The target was a zinc finger CHC2-type domain-containing protein from Streptosporangium minutum.

Target sequence: MLRRRPHDRTRPAQERLTHEGITVINTFSDREIFLIQRASPIDGIVSDYVPLHRTDDGHLAGPCPFQPKDSTHEIKVLPQRGLWICFGCVDGGDVIGFIRKRHNLTYVQAAERLLRELDDVR

Starting nanobody (VHH), numbered sequentially along the chain: EVQLQASGGGLVQAGGSLRLSCAASRSISSFLLMGWYRQAPGKQRELVASITVWGFTYYPDSVKGRFAISRDNAENTVYLQMNSLKPEDTAVYYCNTVDFSSEDFWGQGTQVTVSS

In silico complex, binder last:
Amino acid sequence: MLRRRPHDRTRPAQERLTHEGITVINTFSDREIFLIQRASPIDGIVSDYVPLHRTDDGHLAGPCPFQPKDSTHEIKVLPQRGLWICFGCVDGGDVIGFIRKRHNLTYVQAAERLLRELDDVR
Amino acid sequence: EVQLQASGGGLVQAGGSLRLSCAASRSISSFLLMGWYRQAPGKQRELVASITVWGFTYYPDSVKGRFAISRDNAENTVYLQMNSLKPEDTAVYYCNTVDFSSEDFWGQGTQVTVSS
């Protein structure tokens, strides 16, 4: 199974979709990724996993969801930038990156998961 | 794929200084976070400095005031200036980057040895 990263332009060409029982490699276009990101606000997504409170700088903060519950690490969420950061973990990313790390998924799997969650919301 | 090349290690006497370099194979403005870790024999790897794409820095108390992380976008390089070195700073130092998809990349280590 080939893996790809939509923003990595140095990778070789991927296998094409073929019909009737051949291995299918699912990808998203850059436009599809952008739309998923826009429809999946980072603050809303992270708040499903940990409680968030407003900070003096206009950002949000809460317990880091990637550490044991007795950890002092905090996650900071920057809704205007669509990003999260944990300074203690030296980790961060966009909403797809958050879902990747939270569920130990590939980039494509995380994007697919977010897309399914959009379909479930009426 | 990202390659990171760490360099600048060596032997130095206590109280001395070293500057480590981490050259990246692509623009460092494409990374959200960049950092330096160290690992001494028999110990866990520990963070010593990090910097965001916007220049916000973090240091643990063990190095705060002695170490400074910086970035040079034109050279695609992240630096660690280490001052007032102590024997307990002896370790292999590794640079690391995290992109906007939360994927991390690691360089090869560079040895720093501080003699008393």

All structures and outcomes here came from a prediction model, and real binding may differ.

## Trial 1

S102->H put a bulkier imidazole side chain into the binder's CDR3. The model could not place the starting nanobody reliably on the target, so the serine had no known partners. The variant was expected to be a weaker binder. Its placement was also uncertain, leaving the drop unexplained.

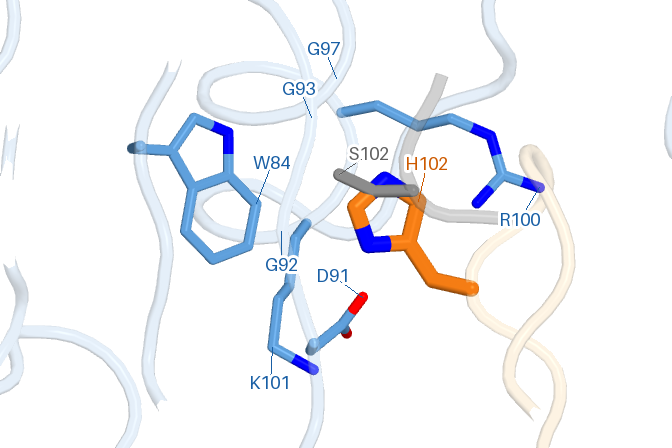
S102->H near target D91, G92, G97 and R100, with the old side chain in gray, the new one in orange and target residues in blue. Dashes in these pictures mark polar contacts in a single prediction; a bond that most other predictions lack is treated as absent in the text.

## Trial 2

F100->L exchanged a CDR3 aromatic ring, with no established contacts, for a smaller aliphatic group. Weaker binding was predicted. No dependable pose emerged to show why, so the starting sequence remained the template, the best design so far.

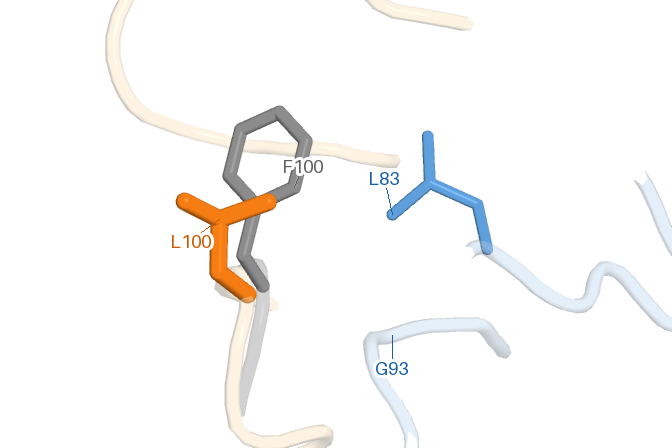
F100->L with target L83 and G93.

## Trial 3

E103->Q removed a negative charge from CDR3, at a residue whose partners were unknown. Expected binding was essentially unchanged, and the pose stayed unresolved. The charge seemed to matter little here, and the template kept its glutamate.

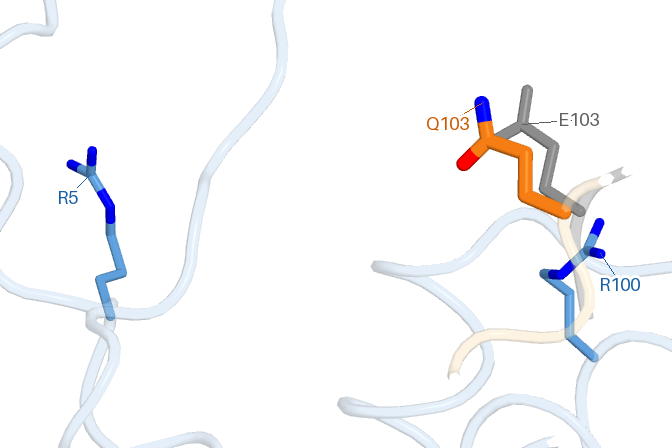
E103->Q with target R5 and R100.

## Trial 4

L32->I + L33->P + E103->P changed two CDR1 leucines and the CDR3 glutamate, none with reliable contacts. The result was expected to be a weaker binder and still lacked a settled pose. Proline restricts the backbone and removes an amide hydrogen, which may have disturbed the loops, but no single substitution could be blamed.

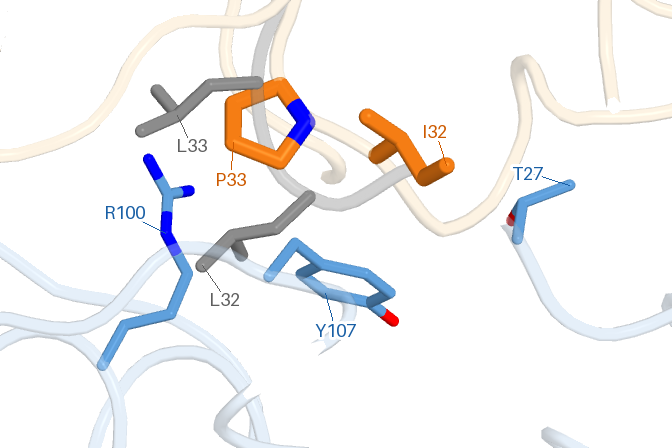
L32->I + L33->P near target T27, R100 and Y107, with the old binder overlaid on the new pose.

## Trial 5

S102->A took the hydroxyl off the CDR3 serine, whose contacts were still undefined. Predicted binding weakened, again without a trustworthy placement. Since histidine had also fared worse, the position might have needed a side chain both small and polar.

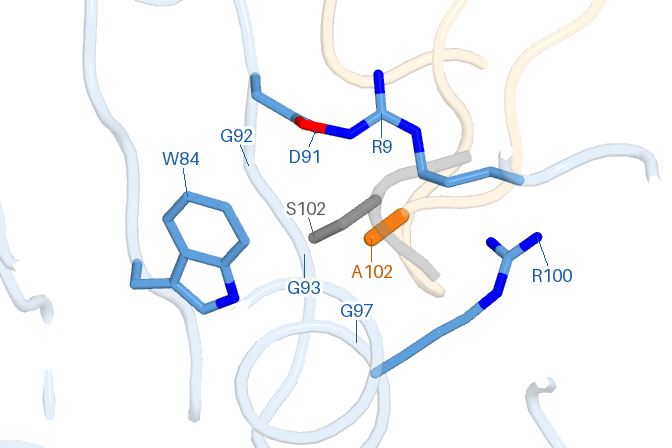
S102->A with target W84, D91, G92, G97 and R100.

## Trial 6

F100->A cut the CDR3 phenylalanine, still without known partners, down to a methyl group. This variant was expected to bind more weakly. Its pose was uncertain too, although the losses with both leucine and alanine suggested that the large ring was useful.

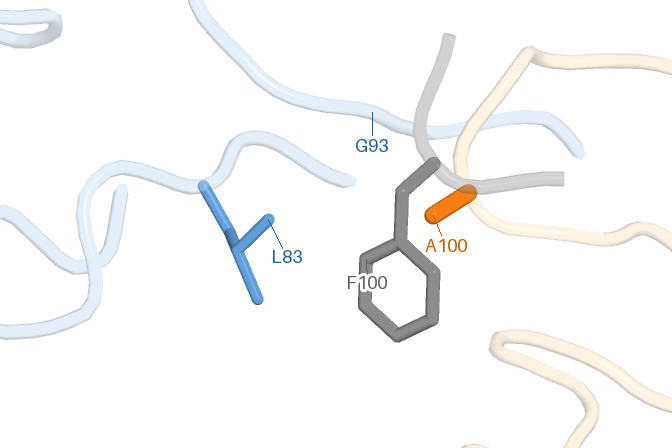
F100->A beside target L83 and G93.

## Trial 7

L32->Y + F100->L + S101->G added a ring to CDR1 and trimmed two CDR3 side chains, all at positions with no defined contacts. The model pointed to a weaker binder and found no convincing pose. F100->L had already been unfavorable alone, so little could be inferred about the other two.

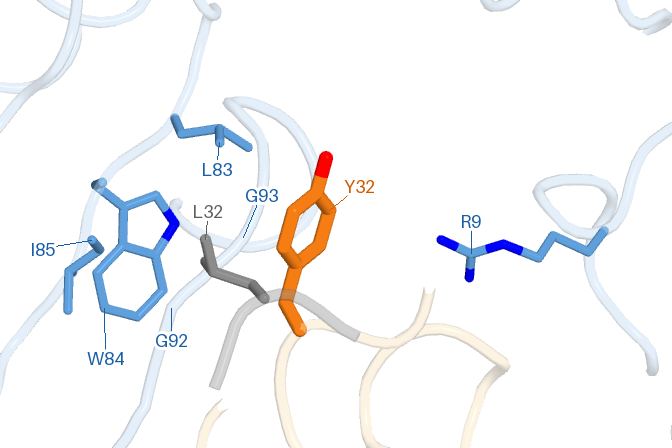
L32->Y with target L83, W84, I85 and G92.

## Trial 8

F56->I replaced a CDR2 ring, whose surroundings on the target were unknown, with a branched aliphatic side chain. The variant was expected to be a stronger binder and became the template. The nanobody now took a defined position on the target, yet its I56 made no consistent contact. Any benefit was probably indirect, perhaps through the shape of CDR2.

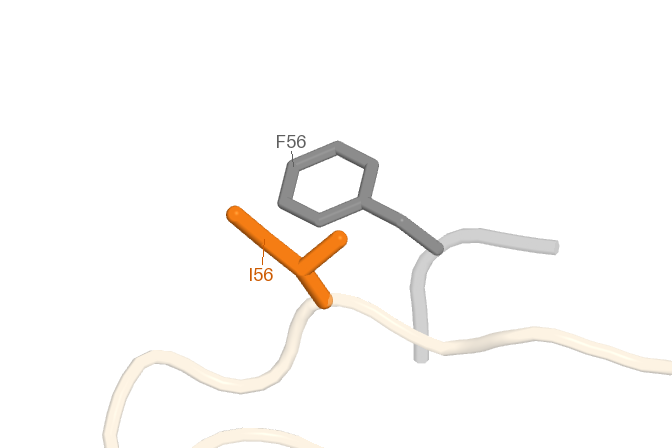
F56->I, with no target residue close enough to be drawn.

## Trial 9

W54->E changed a CDR2 tryptophan that lay against target L78, R81 and L83. A weaker binder was predicted, and the defined pose was lost. Glutamate could in principle pair with the arginine, but it probably could not replace a broad ring covering two leucines.

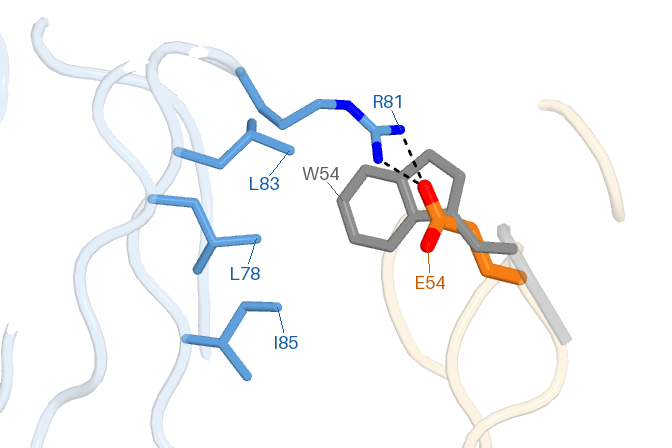
W54->E with target L78, R81, L83 and I85.

## Trial 10

T52->F + S101->G + D104->S altered CDR2 and CDR3. Binder T52 had rested against target F87, while binder S101 touched target Y107 and made a backbone hydrogen bond to target R100. Binder D104 had no lasting contact. Together the substitutions were expected to give a stronger binder, and all three entered the template.

The pose shifted, and binder F52 reached target I85 as well as F87. Binder G101 kept the backbone bond but no longer packed against Y107, and S104 stayed clear of the target. Binder S102 gained a hydrogen bond to target D91, while binder L32 lost its contact with I85. Wider hydrophobic coverage and the new bond plausibly helped, though the credit could not be divided.

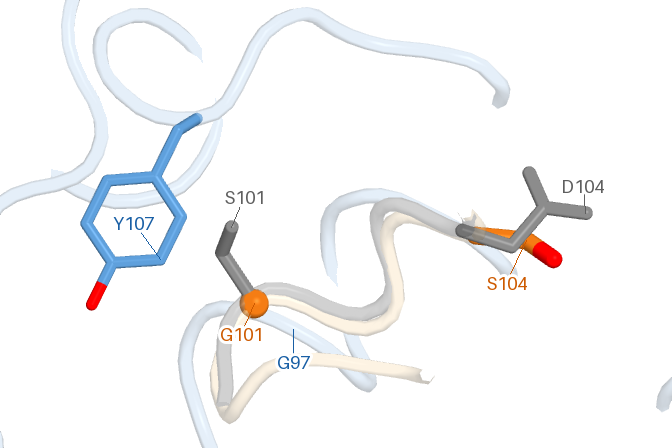
S101->G + D104->S near target G97 and Y107, with the old binder overlaid on the new pose.

## Trial 11

L33->I moved the branch point of a CDR1 side chain that sat against target V90 and D91. The variant was expected to be a much stronger binder, and it became the template. Isoleucine touched the same two residues, so the contacts did not explain the size of the gain. Branching nearer the backbone may have fitted this target strand more closely or steadied CDR1.

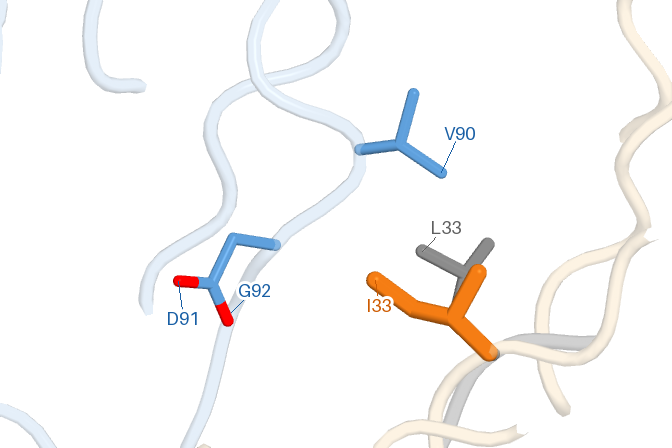
L33->I with target V90, D91 and G92.

## Trial 12

D99->R + F100->L + G101->R rewrote part of CDR3. Binder D99 had grazed target G92 and G93, and binder G101 now only brushed target G97, R100 and Y107. Between them, binder F100 leaned on target L83 and shared a backbone-to-backbone hydrogen bond with target D94.

Predicted binding fell sharply, and the model could no longer place the nanobody reliably. Two long, positive side chains may have crowded the site or been repelled by target R100. The set also included the previously unfavorable F100->L.

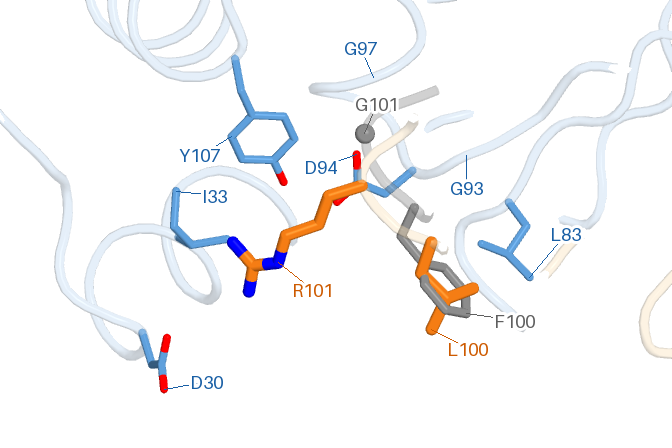
F100->L + G101->R with target L83, G93, D94, G97 and Y107.

## Trial 13

F52->I + F100->V + G101->I introduced beta-branched residues into CDR2 and CDR3. Binder F52 had covered target I85 and F87, binder F100 had engaged target L83 and D94, and binder G101 had lightly touched the helical surface around target R100. This was expected to be a far weaker binder.

In the shifted pose, binder I52 kept both partners, while V100 held the backbone bond to D94 but lost L83. Binder I101 contacted target Y107 and made a backbone hydrogen bond to target R100. Binder S102 lost its own backbone bond to that arginine and gained one to the backbone of target G92. Lost packing and a rearranged CDR3 were plausible causes, though neither was isolated.

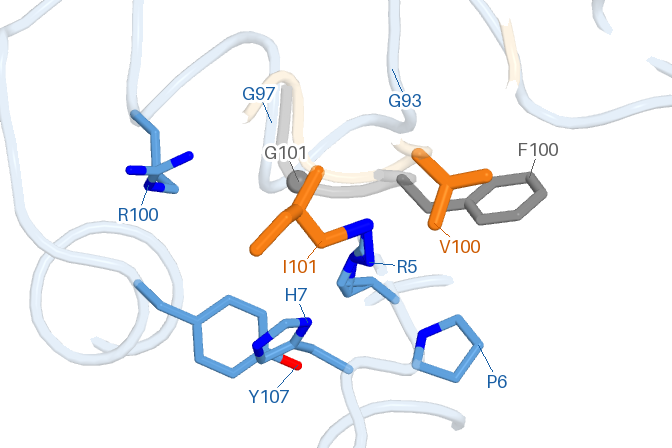
G101->I + F100->V with target G93, G97, R100 and Y107.

## Trial 14

Y58->D swapped a CDR2 tyrosine that had no persistent target contact for a small acidic residue. The variant was expected to bind about as well as the template, which was retained. Aspartate also stayed out of the interface, probably explaining why so different a side chain was tolerated.

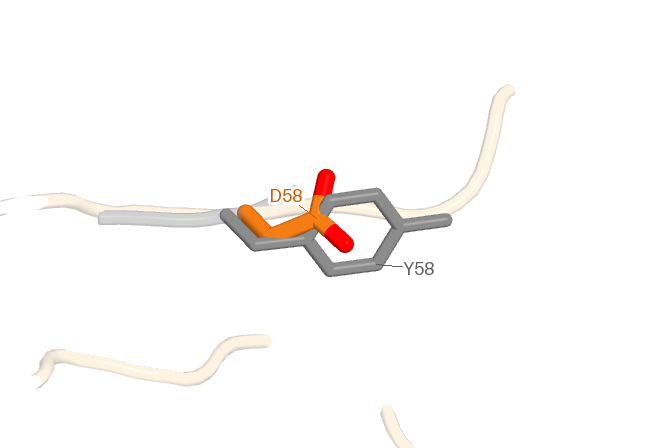
Y58->D, with no target residue near enough to show.

## Trial 15

F52->L removed the CDR2 ring lying on target I85 and F87. Expected binding hardly changed, and the template kept phenylalanine. Leucine reached both residues, suggesting that this patch needed hydrophobic bulk but not necessarily an aromatic ring.

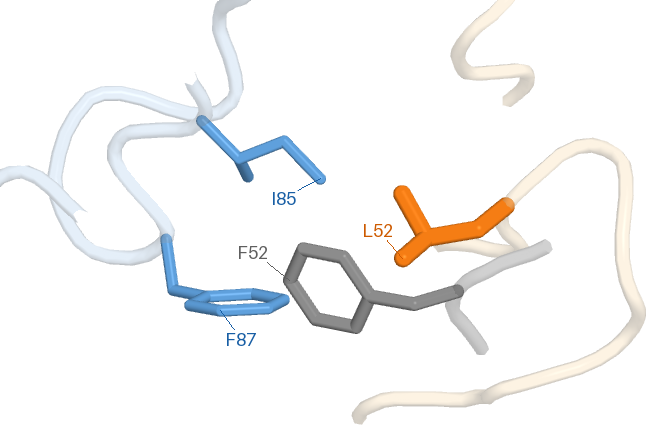
F52->L with target I85 and F87.

## Trial 16

L32->D placed a negative charge on a CDR1 residue that had packed against target G92. The model predicted a much weaker binder, with no dependable pose. Glycine has no side chain to pair with a charge, so burying a carboxylate there, close to acidic target D91, was probably costly.

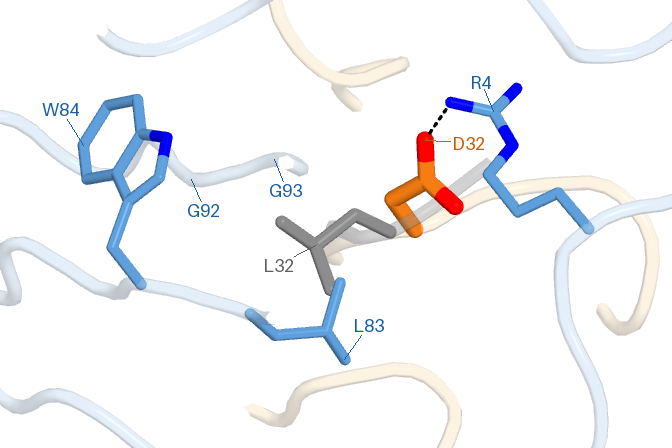
L32->D with target L83, W84, G92 and G93.

## Trial 17

F52->S + W54->F + D99->S shrank two CDR2 side chains and neutralized one in CDR3. Binder F52 had contacted target I85 and F87, binder W54 had spanned target L78, R81, L83 and I85, and binder D99 had skimmed target G92 and G93. The combination was expected to be a much weaker binder.

Binder S52 lost I85 and F54 lost L78, while S99 still only skimmed the glycines. Binder L32 and I33 picked up target G93 and F87, respectively, and binder Y37 formed a hydrogen bond to the backbone of target C89. These additions apparently could not offset the reduced CDR2 packing, although the individual effects were not separated.

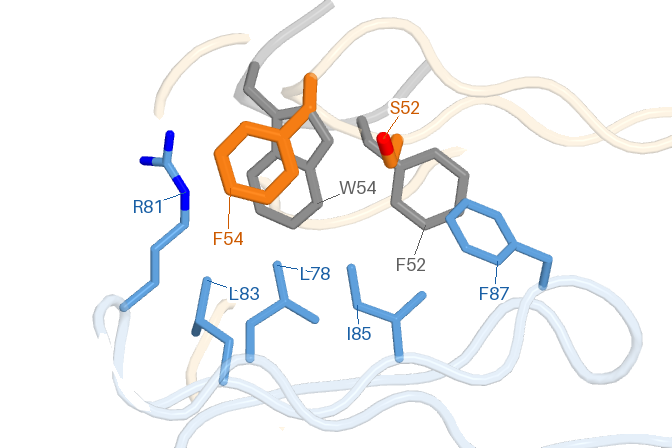
W54->F + F52->S with target L78, R81, L83, I85 and F87.

## Final design

The best design came from trial 11 and carried L33->I + T52->F + F56->I + S101->G + D104->S. It had a confidently modelled interface and was expected to be a far stronger binder than the starting nanobody.

Final sequence: EVQLQASGGGLVQAGGSLRLSCAASRSISSFLIMGWYRQAPGKQRELVASIFVWGITYYPDSVKGRFAISRDNAENTVYLQMNSLKPEDTAVYYCNTVDFGSESFWGQGTQVTVSS

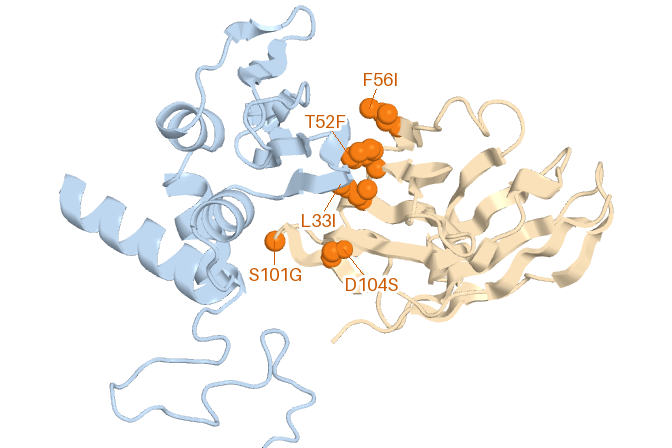
The whole final complex, with the target in pale blue, the binder in pale orange and side chains that differ from the start as orange spheres.

## What the target wanted

The predictions favored hydrophobic coverage of the target's strands and the neighboring R81 and F87. In CDR2, this meant tryptophan at binder position 54, over target L78, R81, L83 and I85, and phenylalanine or leucine at 52, over target I85 and F87. In CDR1, they favored leucine at 32 against target G92, and isoleucine over leucine at 33 against target V90 and D91.

In CDR3, the favored residue at binder position 100 was phenylalanine, which packed on target L83 while its backbone bonded to target D94. Serine suited position 102, where it hydrogen-bonded to target D91 and the backbone of G92, touched G97 and made a backbone bond to target R100. Away from the contacts, isoleucine was preferred to phenylalanine at binder position 56, and 58 tolerated aspartate.

The predictions argued against acidic residues at binder positions 32 and 54, smaller side chains at 100, and histidine or alanine at 102. Bulky residues at 101, serine at 52 and prolines at 33 and 103 also looked unfavorable, but were tested only in combinations.